# Designing an antibody Fv against an Actinacidiphila SH3 domain-containing protein

The target is an SH3 domain-containing protein from Actinacidiphila, or possibly one domain of it.

Target sequence: MRLAATAATLGAAALIAGLGTVSAQAATTSVVTPNACENFTHPNNSSATYLTNTGTKNMYSGAESSCGVTGYLNPGNIFDAYCWHGNAAGQEWIYGLNSSTGKAGWVYAPSIVKVSGTLNPCNG

Starting Fv, numbered sequentially along each chain: VH: EVQLQQSGAEIVRSGASVKLSCAASGFTITTYQMHWVKQRPEQGLEWIGWILPFNGFTAYAPKFQGKATMTADTSSNTAYLQLSRLTSEDTAVYFCNGVGLSRNRRGKSYWGQGTTLTVSS VL: DVLMTQTPLSLPVSLGDQASISCRSSQSLLNDVGNSALEWYLQKPGQSPKLLIYKASNRFSGVPDRFSGSGSGTDFTLKISRVEAEDLGVYYCFQSFGQPHTFGGGTKLEIK

The predicted pose of the binder on its target:
Amino acid sequence: MRLAATAATLGAAALIAGLGTVSAQAATTSVVTPNACENFTHPNNSSATYLTNTGTKNMYSGAESSCGVTGYLNPGNIFDAYCWHGNAAGQEWIYGLNSSTGKAGWVYAPSIVKVSGTLNPCNG
Amino acid sequence: EVQLQQSGAEIVRSGASVKLSCAASGFTITTYQMHWVKQRPEQGLEWIGWILPFNGFTAYAPKFQGKATMTADTSSNTAYLQLSRLTSEDTAVYFCNGVGLSRNRRGKSYWGQGTTLTVSS
Amino acid sequence: DVLMTQTPLSLPVSLGDQASISCRSSQSLLNDVGNSALEWYLQKPGQSPKLLIYKASNRFSGVPDRFSGSGSGTDFTLKISRVEAEDLGVYYCFQSFGQPHTFGGGTKLEIK
């Protein structure tokens, strides 16, 4: 998933081999989405608390599953939600603090259930 | 007014089981995490575990796994602590404590009055 | 398990004295947003514990301002600026950072 930054040649760093047909690849050969996992602004502007719906859920460094895991939200951990963000893929993600473990991060919103409070957008 | 009312003192024979209760008024226990704490005579406080009545999840301190069973009945707004295979080591005062799930009132100020359990031989 | 060590075990005072109670955790209680999951309780004889301080330094509602908490991470202090008779009892620190949650051994504040 992640490539270590090495002294790669400029041509090789952007290539994604194996895409489609040759003609489609001329149109798509240089379209390489960077593996950037941007940490969106996440002000603590909400009062909501959440629990997992089932099992343990990953907490991430950004609002998508390709980001690194920064912690876990175990069953019974109380998640203090700071704000929500809709990512480019149309998924809703929530940034907050696992108040039971002290770890902060982004959680996929459908995997958790609001118990109390109000959740506001991160850019609100 | 928020109140946790615990059941009355119990005297129970060694080897038996007992079920202690903690009835909430002034709030609904499904919005709280309910903790249990043990205090033996002339000793400090020991955390037993918590239950989330919202979904029935529990956690126990390792020392109490197999000894204690926490349950909750949302229809009676009451949390329970069952202690099994009682020995003299179980003679103690048992406290319940409610921690609100909302962030702005998450405290340990909501304590029951304690239930004294005496285990007789 | 997070070990919570309180000192002293007994603290004899005269009314009006300043009192200071120490609590040390075997690992940091500091979370990712800079708060320590450390609480102070007072248990008077025959009563349930009562919350005094949360997040290491925040007084709970209704607690007199003569009580103050300080410290972060692993080293914490509760101070009482002028001890009154109603302050006598056993003081406990408590961590809720890790499970199992744990209390300190207690400090009995008593009259000389």

All structures and effects on binding described here are computed predictions, not measurements.

## Candidate 1

Q: How does heavy-chain N55->I affect recognition of the target?

A: Predicted recognition is essentially the same. Isoleucine packs against target L51, which asparagine only grazes, but heavy-chain L52 gives up its own contact with that leucine. One hydrophobic contact seems simply to replace another. The starting design remains the reference, the best design so far.

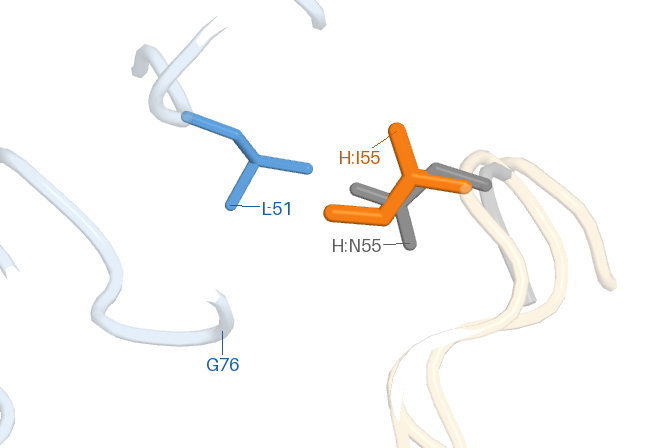
Heavy-chain N55->I near target L51 and G76, with the old side chain gray, the new one orange and target residues blue. Throughout, dashed lines are the polar contacts of just the one model drawn; the text goes by what most predictions agree on, which may be fewer bonds.

## Candidate 2

Q: Does heavy-chain N55->I + R103->K with light-chain S96->R + F97->H tighten or loosen the modelled complex?

A: It tightens the modelled complex, and this becomes the reference. Heavy-chain K103 keeps arginine's hydrogen bonds to target N44 and the backbone of S46 and A81, and adds packing against A48 and T49. Heavy-chain I55 meets target L51, while the light-chain substitutions make little contact.

Heavy-chain R105 also takes over from R106 in forming a salt bridge to target D80 and a hydrogen bond to S99. No single substitution can claim the gain.

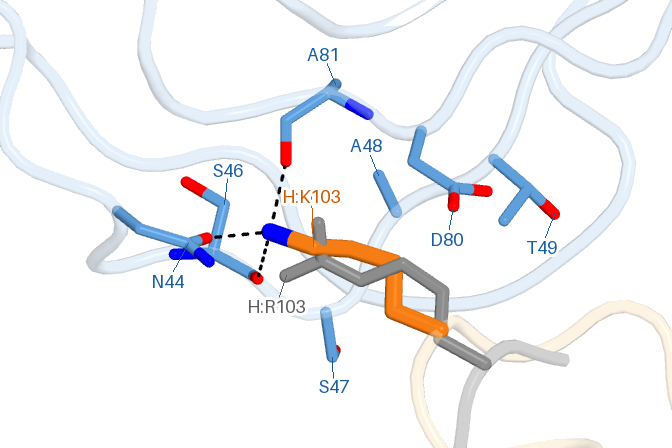
Heavy-chain R103->K among target N44, S46 to T49, D80 and A81.

## Candidate 3

Q: Can I order heavy-chain F57->S with light-chain N31->G + D32->T without losing binding?

A: No, binding is predicted to drop, so the reference stays. Heavy-chain S57 loses the aromatic ring's contact with target P75, and light-chain G31 has no side chain to rest on target L97 and G102. Light-chain D32 hydrogen-bonds to the target backbone at G102 and A104, whereas threonine bonds at T101. Any of these changes could contribute.

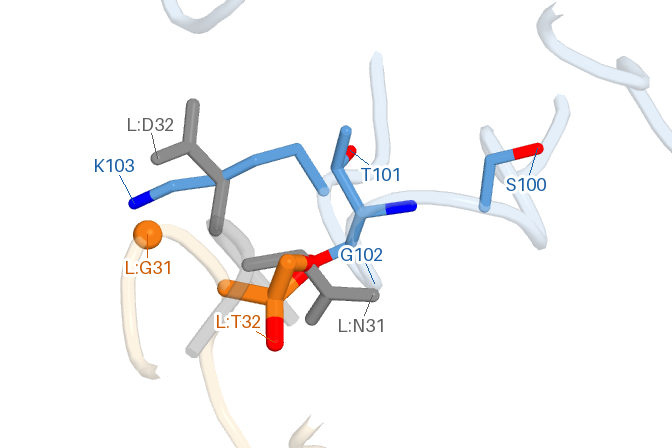
Light-chain D32->T + N31->G near target S100 to K103, with the old binder laid onto the new pose.

## Candidate 4

Q: What's the binding verdict on heavy-chain I55->W + R105->E with light-chain D32->E?

A: Unfavorable: predicted binding is far weaker, and the candidate is dropped. Heavy-chain E105 loses arginine's contacts with target I78, D80 and S99, plausibly because D80 repels another negative charge. The pose shifts, with heavy-chain W55 lying against target V113 to V115 instead of L51. Light-chain E32 keeps its charge but bonds to the target backbone at T101 instead of G102 and A104.

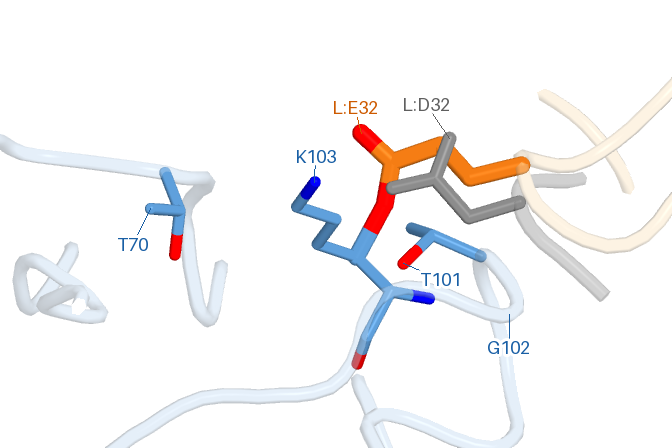
Light-chain D32->E near target T70 and T101 to K103, with the old binder laid onto the new pose.

## Candidate 5

Q: Could you help me understand what heavy-chain F54->W + L101->V + R105->Y does to recognition?

A: Predicted recognition suffers badly, and the reference stands. The binder cannot be placed reliably, so its new contacts are unknown. In the reference, these positions cover the hydrophobic target residues L51, I78, V113 and V115 and supply the salt bridge to D80. Reshaping them all at once may remove too much support.

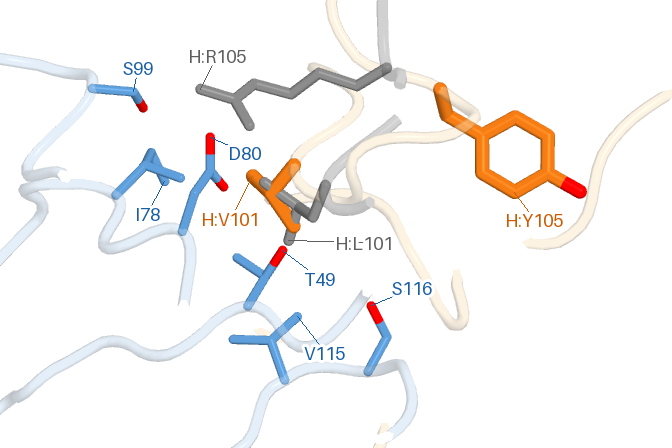
Heavy-chain L101->V + R105->Y with target T49, I78, D80, S99, V115 and S116.

## Candidate 6

Q: Is the modelled complex tighter or looser with heavy-chain W50->M + I55->F and light-chain N31->I?

A: It is predicted to be looser, so none of these is kept. Heavy-chain F55 reaches beyond target L51 to T52 and N53. However, heavy-chain M50 only brushes target G76, and light-chain I31 draws back from target L97 and G102. Heavy-chain K103 also loses its hydrogen bond to target N44. The added packing apparently cannot offset the losses.

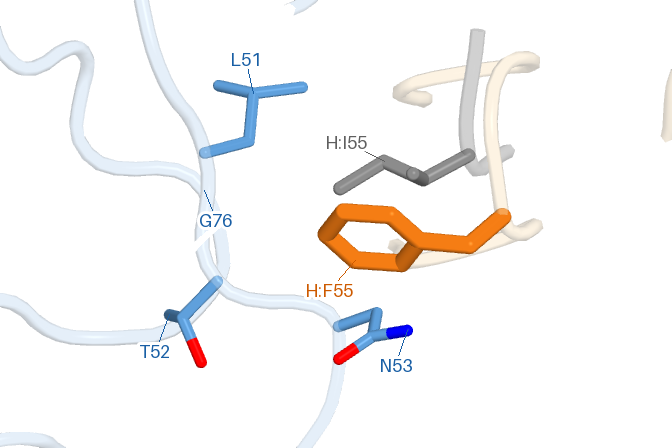
Heavy-chain I55->F near target L51, T52, N53 and G76.

## Candidate 7

Q: Can I make heavy-chain G100->D without worrying about binding?

A: Yes, binding is expected to hold steady, though without a gain the reference stays. Neither residue has a lasting contact with the target. The surrounding loop adjusts, with heavy-chain K103 gaining a backbone hydrogen bond to target T49 and heavy-chain R106 replacing R105 at target D80.

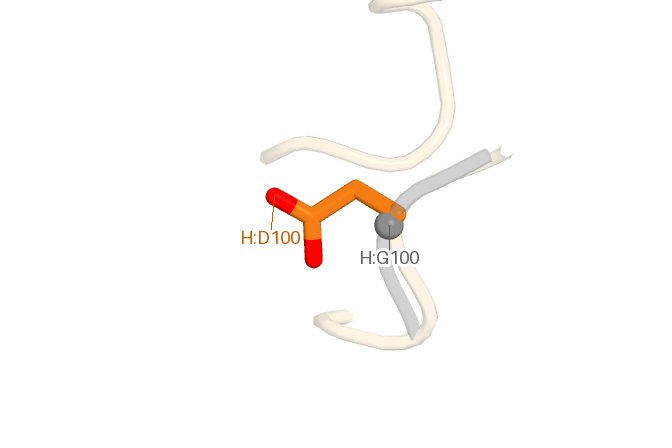
Heavy-chain G100->D, with no target residue close enough to draw.

## Candidate 8

Q: What's the verdict on heavy-chain F54->L + K103->Y + R105->Y with light-chain V33->A?

A: Indifferent: predicted binding shows no real change, and the reference is retained. Heavy-chain Y105 loses hold of the target, while heavy-chain L54 and light-chain A33 cover less of it. Heavy-chain Y103, though, keeps the hydrogen bond to target N44, reaches Y82 and adds a backbone hydrogen bond to T49. Its broad ring may compensate for the losses.

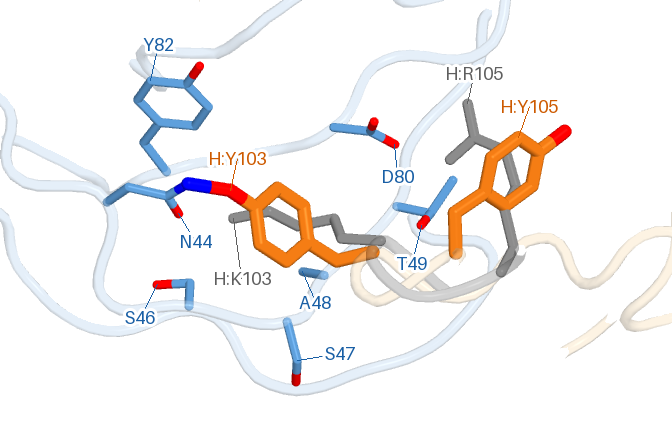
Heavy-chain K103->Y + R105->Y with target N44, S46 to T49, D80 and Y82.

## Candidate 9

Q: What happens to recognition with heavy-chain F54->L and light-chain N35->D + S36->N?

A: Predicted recognition improves, giving a new reference. Heavy-chain L54 still packs against target V115 but lacks phenylalanine's reach to L51 and V113. Neither light-chain position engages the target steadily, before or after. The contacts do not explain the gain.

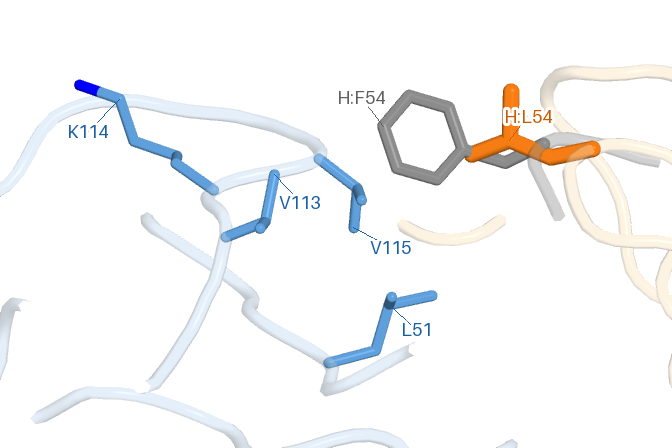
Heavy-chain F54->L near target L51 and V113 to V115.

## Candidate 10

Q: In the model, does light-chain F60->A tighten or loosen the complex?

A: It tightens the modelled complex and is carried into the reference. This substitution removes an aromatic ring from CDR-L2, at a position with no steady target contact in either form. The effect is presumably indirect, since the contacts offer no explanation.

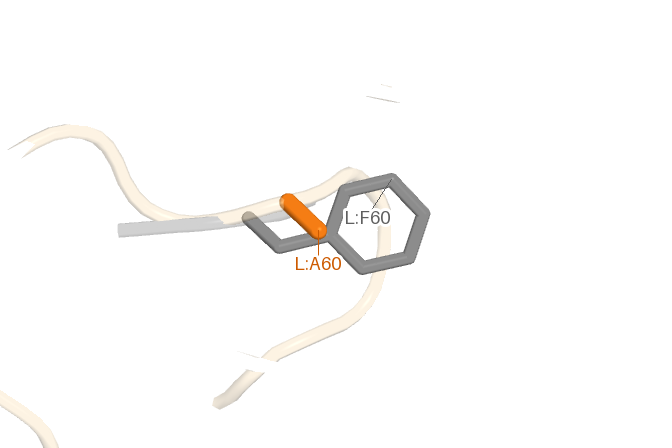
Light-chain F60->A, with no target residue close enough to draw.

## Candidate 11

Q: Can I order heavy-chain W50->S + S102->A + K103->I with light-chain R96->A and keep binding?

A: No, predicted binding falls sharply, and the reference holds. Heavy-chain I103 bonds backbone to backbone with target S47, but its nonpolar side chain cannot replace lysine's hydrogen bonds to N44, S46 and A81. Heavy-chain S50 no longer reaches target G76, and heavy-chain R105 loses its contacts as R106 takes over at target D80. The other substituted positions only skim the target.

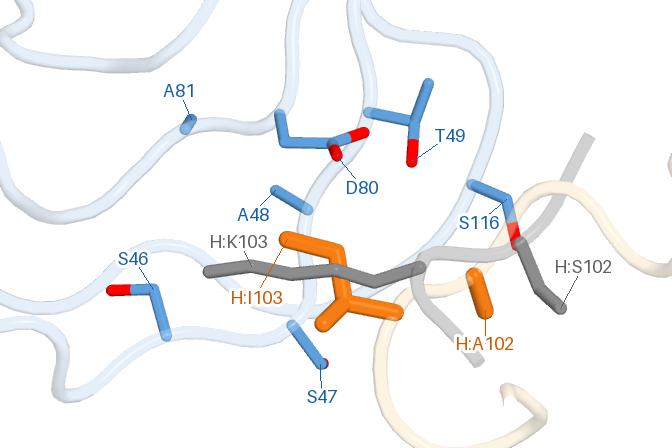
Heavy-chain K103->I + S102->A with target S46 to T49, D80, A81 and S116.

## Candidate 12

Q: What's the binding verdict on heavy-chain R105->Y alone?

A: Unfavorable: computed binding is much weaker, so arginine stays. Its long side chain lies against target I78, pairs with D80 and hydrogen-bonds to S99, and tyrosine does none of this. Heavy-chain R106 picks up the salt bridge without rescuing the result. The same substitution is tolerated in candidate 8, so its cost appears to depend on the accompanying residues, perhaps heavy-chain Y103.

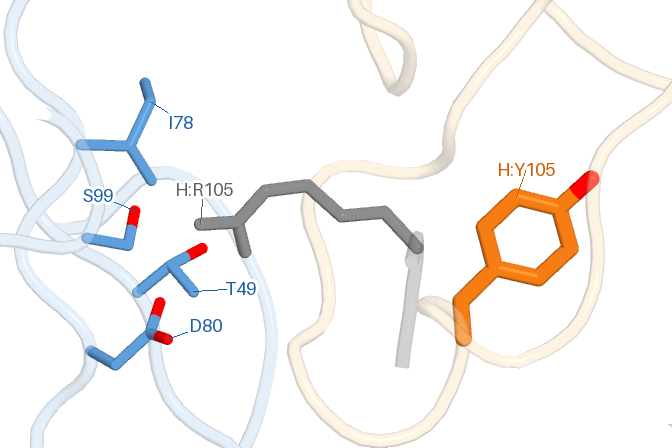
Heavy-chain R105->Y with target T49, I78, D80 and S99.

## Candidate 13

Q: How does recognition respond to heavy-chain I55->N + K103->R + G107->A with light-chain H97->F?

A: Predicted recognition suffers, leaving the reference in place. This undoes much of candidate 2. Heavy-chain N55 loses the packing against target L51 and N53, while heavy-chain R103 matches lysine's contacts. Heavy-chain A107 and light-chain F97 make little or no contact. Heavy-chain R105 lets go of target I78 and D80, so a rearranged CDR-H3 may share the blame.

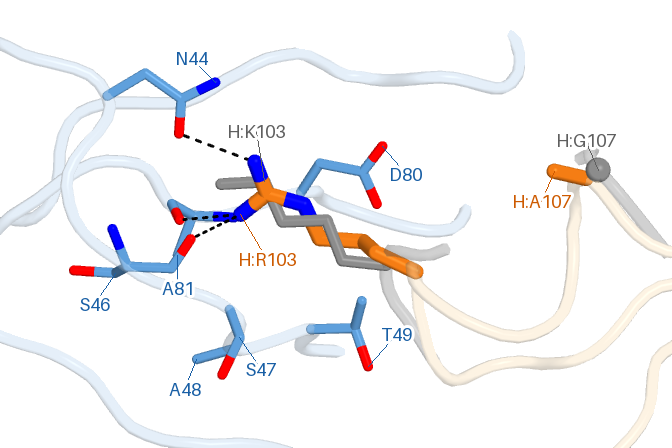
Heavy-chain K103->R + G107->A with target N44, S46 to T49, D80 and A81.

## Candidate 14

Q: Does heavy-chain L54->Y + L101->P + S102->K with light-chain V33->L tighten or loosen the modelled complex?

A: It loosens the modelled complex greatly and is discarded. No dependable pose emerges, so any explanation is tentative. Heavy-chain L101 makes a backbone hydrogen bond to target T49 and packs against I78 and V115. Proline, which restricts the backbone and lacks an amide hydrogen, could upset that arrangement, though the other substitutions may matter too.

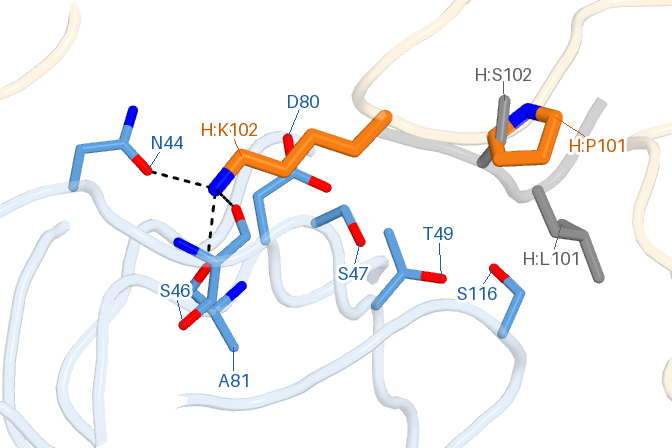
Heavy-chain S102->K + L101->P with target N44, S46, S47, T49, D80, A81 and S116.

## Candidate 15

Q: Can I introduce heavy-chain Q33->M + S102->L with light-chain D32->W at no cost to binding?

A: No, binding is expected to drop, and the reference is unchanged. Heavy-chain M33 and L102 gain packing against target G76 and S116, respectively. Yet the pose shifts, light-chain W32 bonds to the target backbone at T101 rather than G102 and A104, and heavy-chain K103 loses its bond to target N44. Extra hydrophobic contact seems a poor trade for those hydrogen bonds.

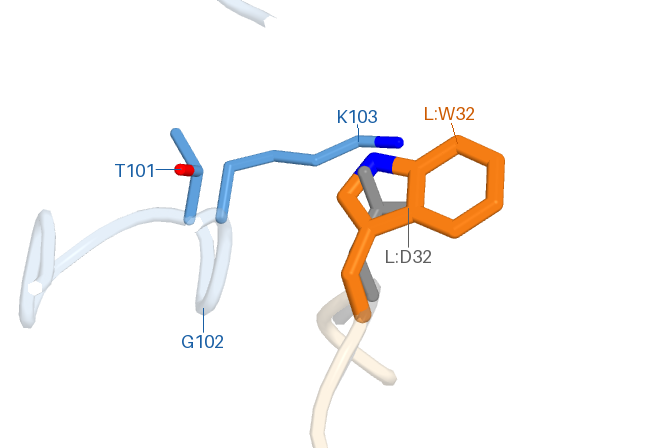
Light-chain D32->W near target T101 to K103, with the old binder laid onto the new pose.

## Candidate 16

Q: What's the verdict on heavy-chain L101->G + N104->S + R105->Y?

A: Unfavorable: predicted binding is far weaker, and the candidate is set aside. Heavy-chain G101 keeps the backbone hydrogen bond to target T49 but has no side chain to cover I78 and V115. Heavy-chain S104 only grazes target S47. Heavy-chain Y105 again loses arginine's contacts, and candidate 12 suggests that this alone could account for the fall.

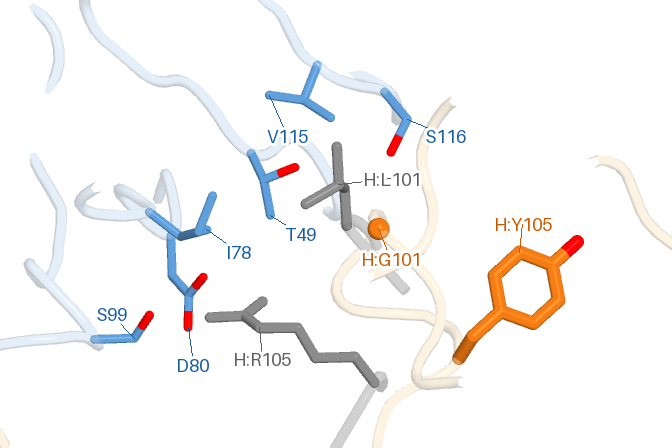
Heavy-chain L101->G + R105->Y with target T49, I78, D80, S99, V115 and S116.

## What this target wants

The best design is candidate 10, predicted to bind far better than the start and with a confidently modelled interface. It carries heavy-chain F54->L + N55->I + R103->K and light-chain N35->D + S36->N + F60->A + S96->R + F97->H.

Final Fv: VH: EVQLQQSGAEIVRSGASVKLSCAASGFTITTYQMHWVKQRPEQGLEWIGWILPLIGFTAYAPKFQGKATMTADTSSNTAYLQLSRLTSEDTAVYFCNGVGLSKNRRGKSYWGQGTTLTVSS VL: DVLMTQTPLSLPVSLGDQASISCRSSQSLLNDVGDNALEWYLQKPGQSPKLLIYKASNRASGVPDRFSGSGSGTDFTLKISRVEAEDLGVYYCFQRHGQPHTFGGGTKLEIK

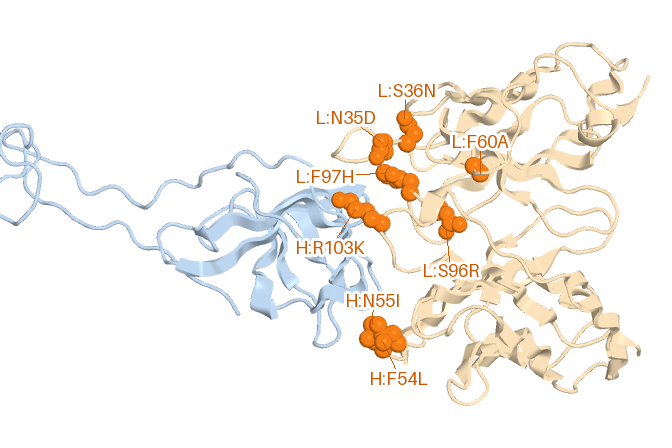
The whole final complex, with the target pale blue, the binder pale orange and side chains that differ from the start as orange spheres.

The predictions favor a CDR-H3 that combines hydrophobic packing with polar bonds. Heavy-chain L101 covers target I78 and V115, heavy-chain K103 hydrogen-bonds to target N44 and nearby backbone, and heavy-chain R105 engages target I78, D80 and S99. Heavy-chain position 103 appears to want a hydrogen-bonding side chain, and position 105 a long, positive one.

In CDR-H2, they favor hydrophobic side chains, with heavy-chain W50, L52, L54, I55 and F57 spread over target L51, N53, P75, G76 and V115. In CDR-L1, they favor compact ones: light-chain N31 and V33 against target L97, and light-chain D32 bonded to the target backbone at G102 and A104. Positions outside the contacts can matter too, as light-chain F60->A shows.

The clearest substitution to avoid is heavy-chain R105->Y on its own. Replacing heavy-chain W50 or L101, or light-chain N31 or D32, also accompanies weaker predicted binding every time, although always alongside other substitutions.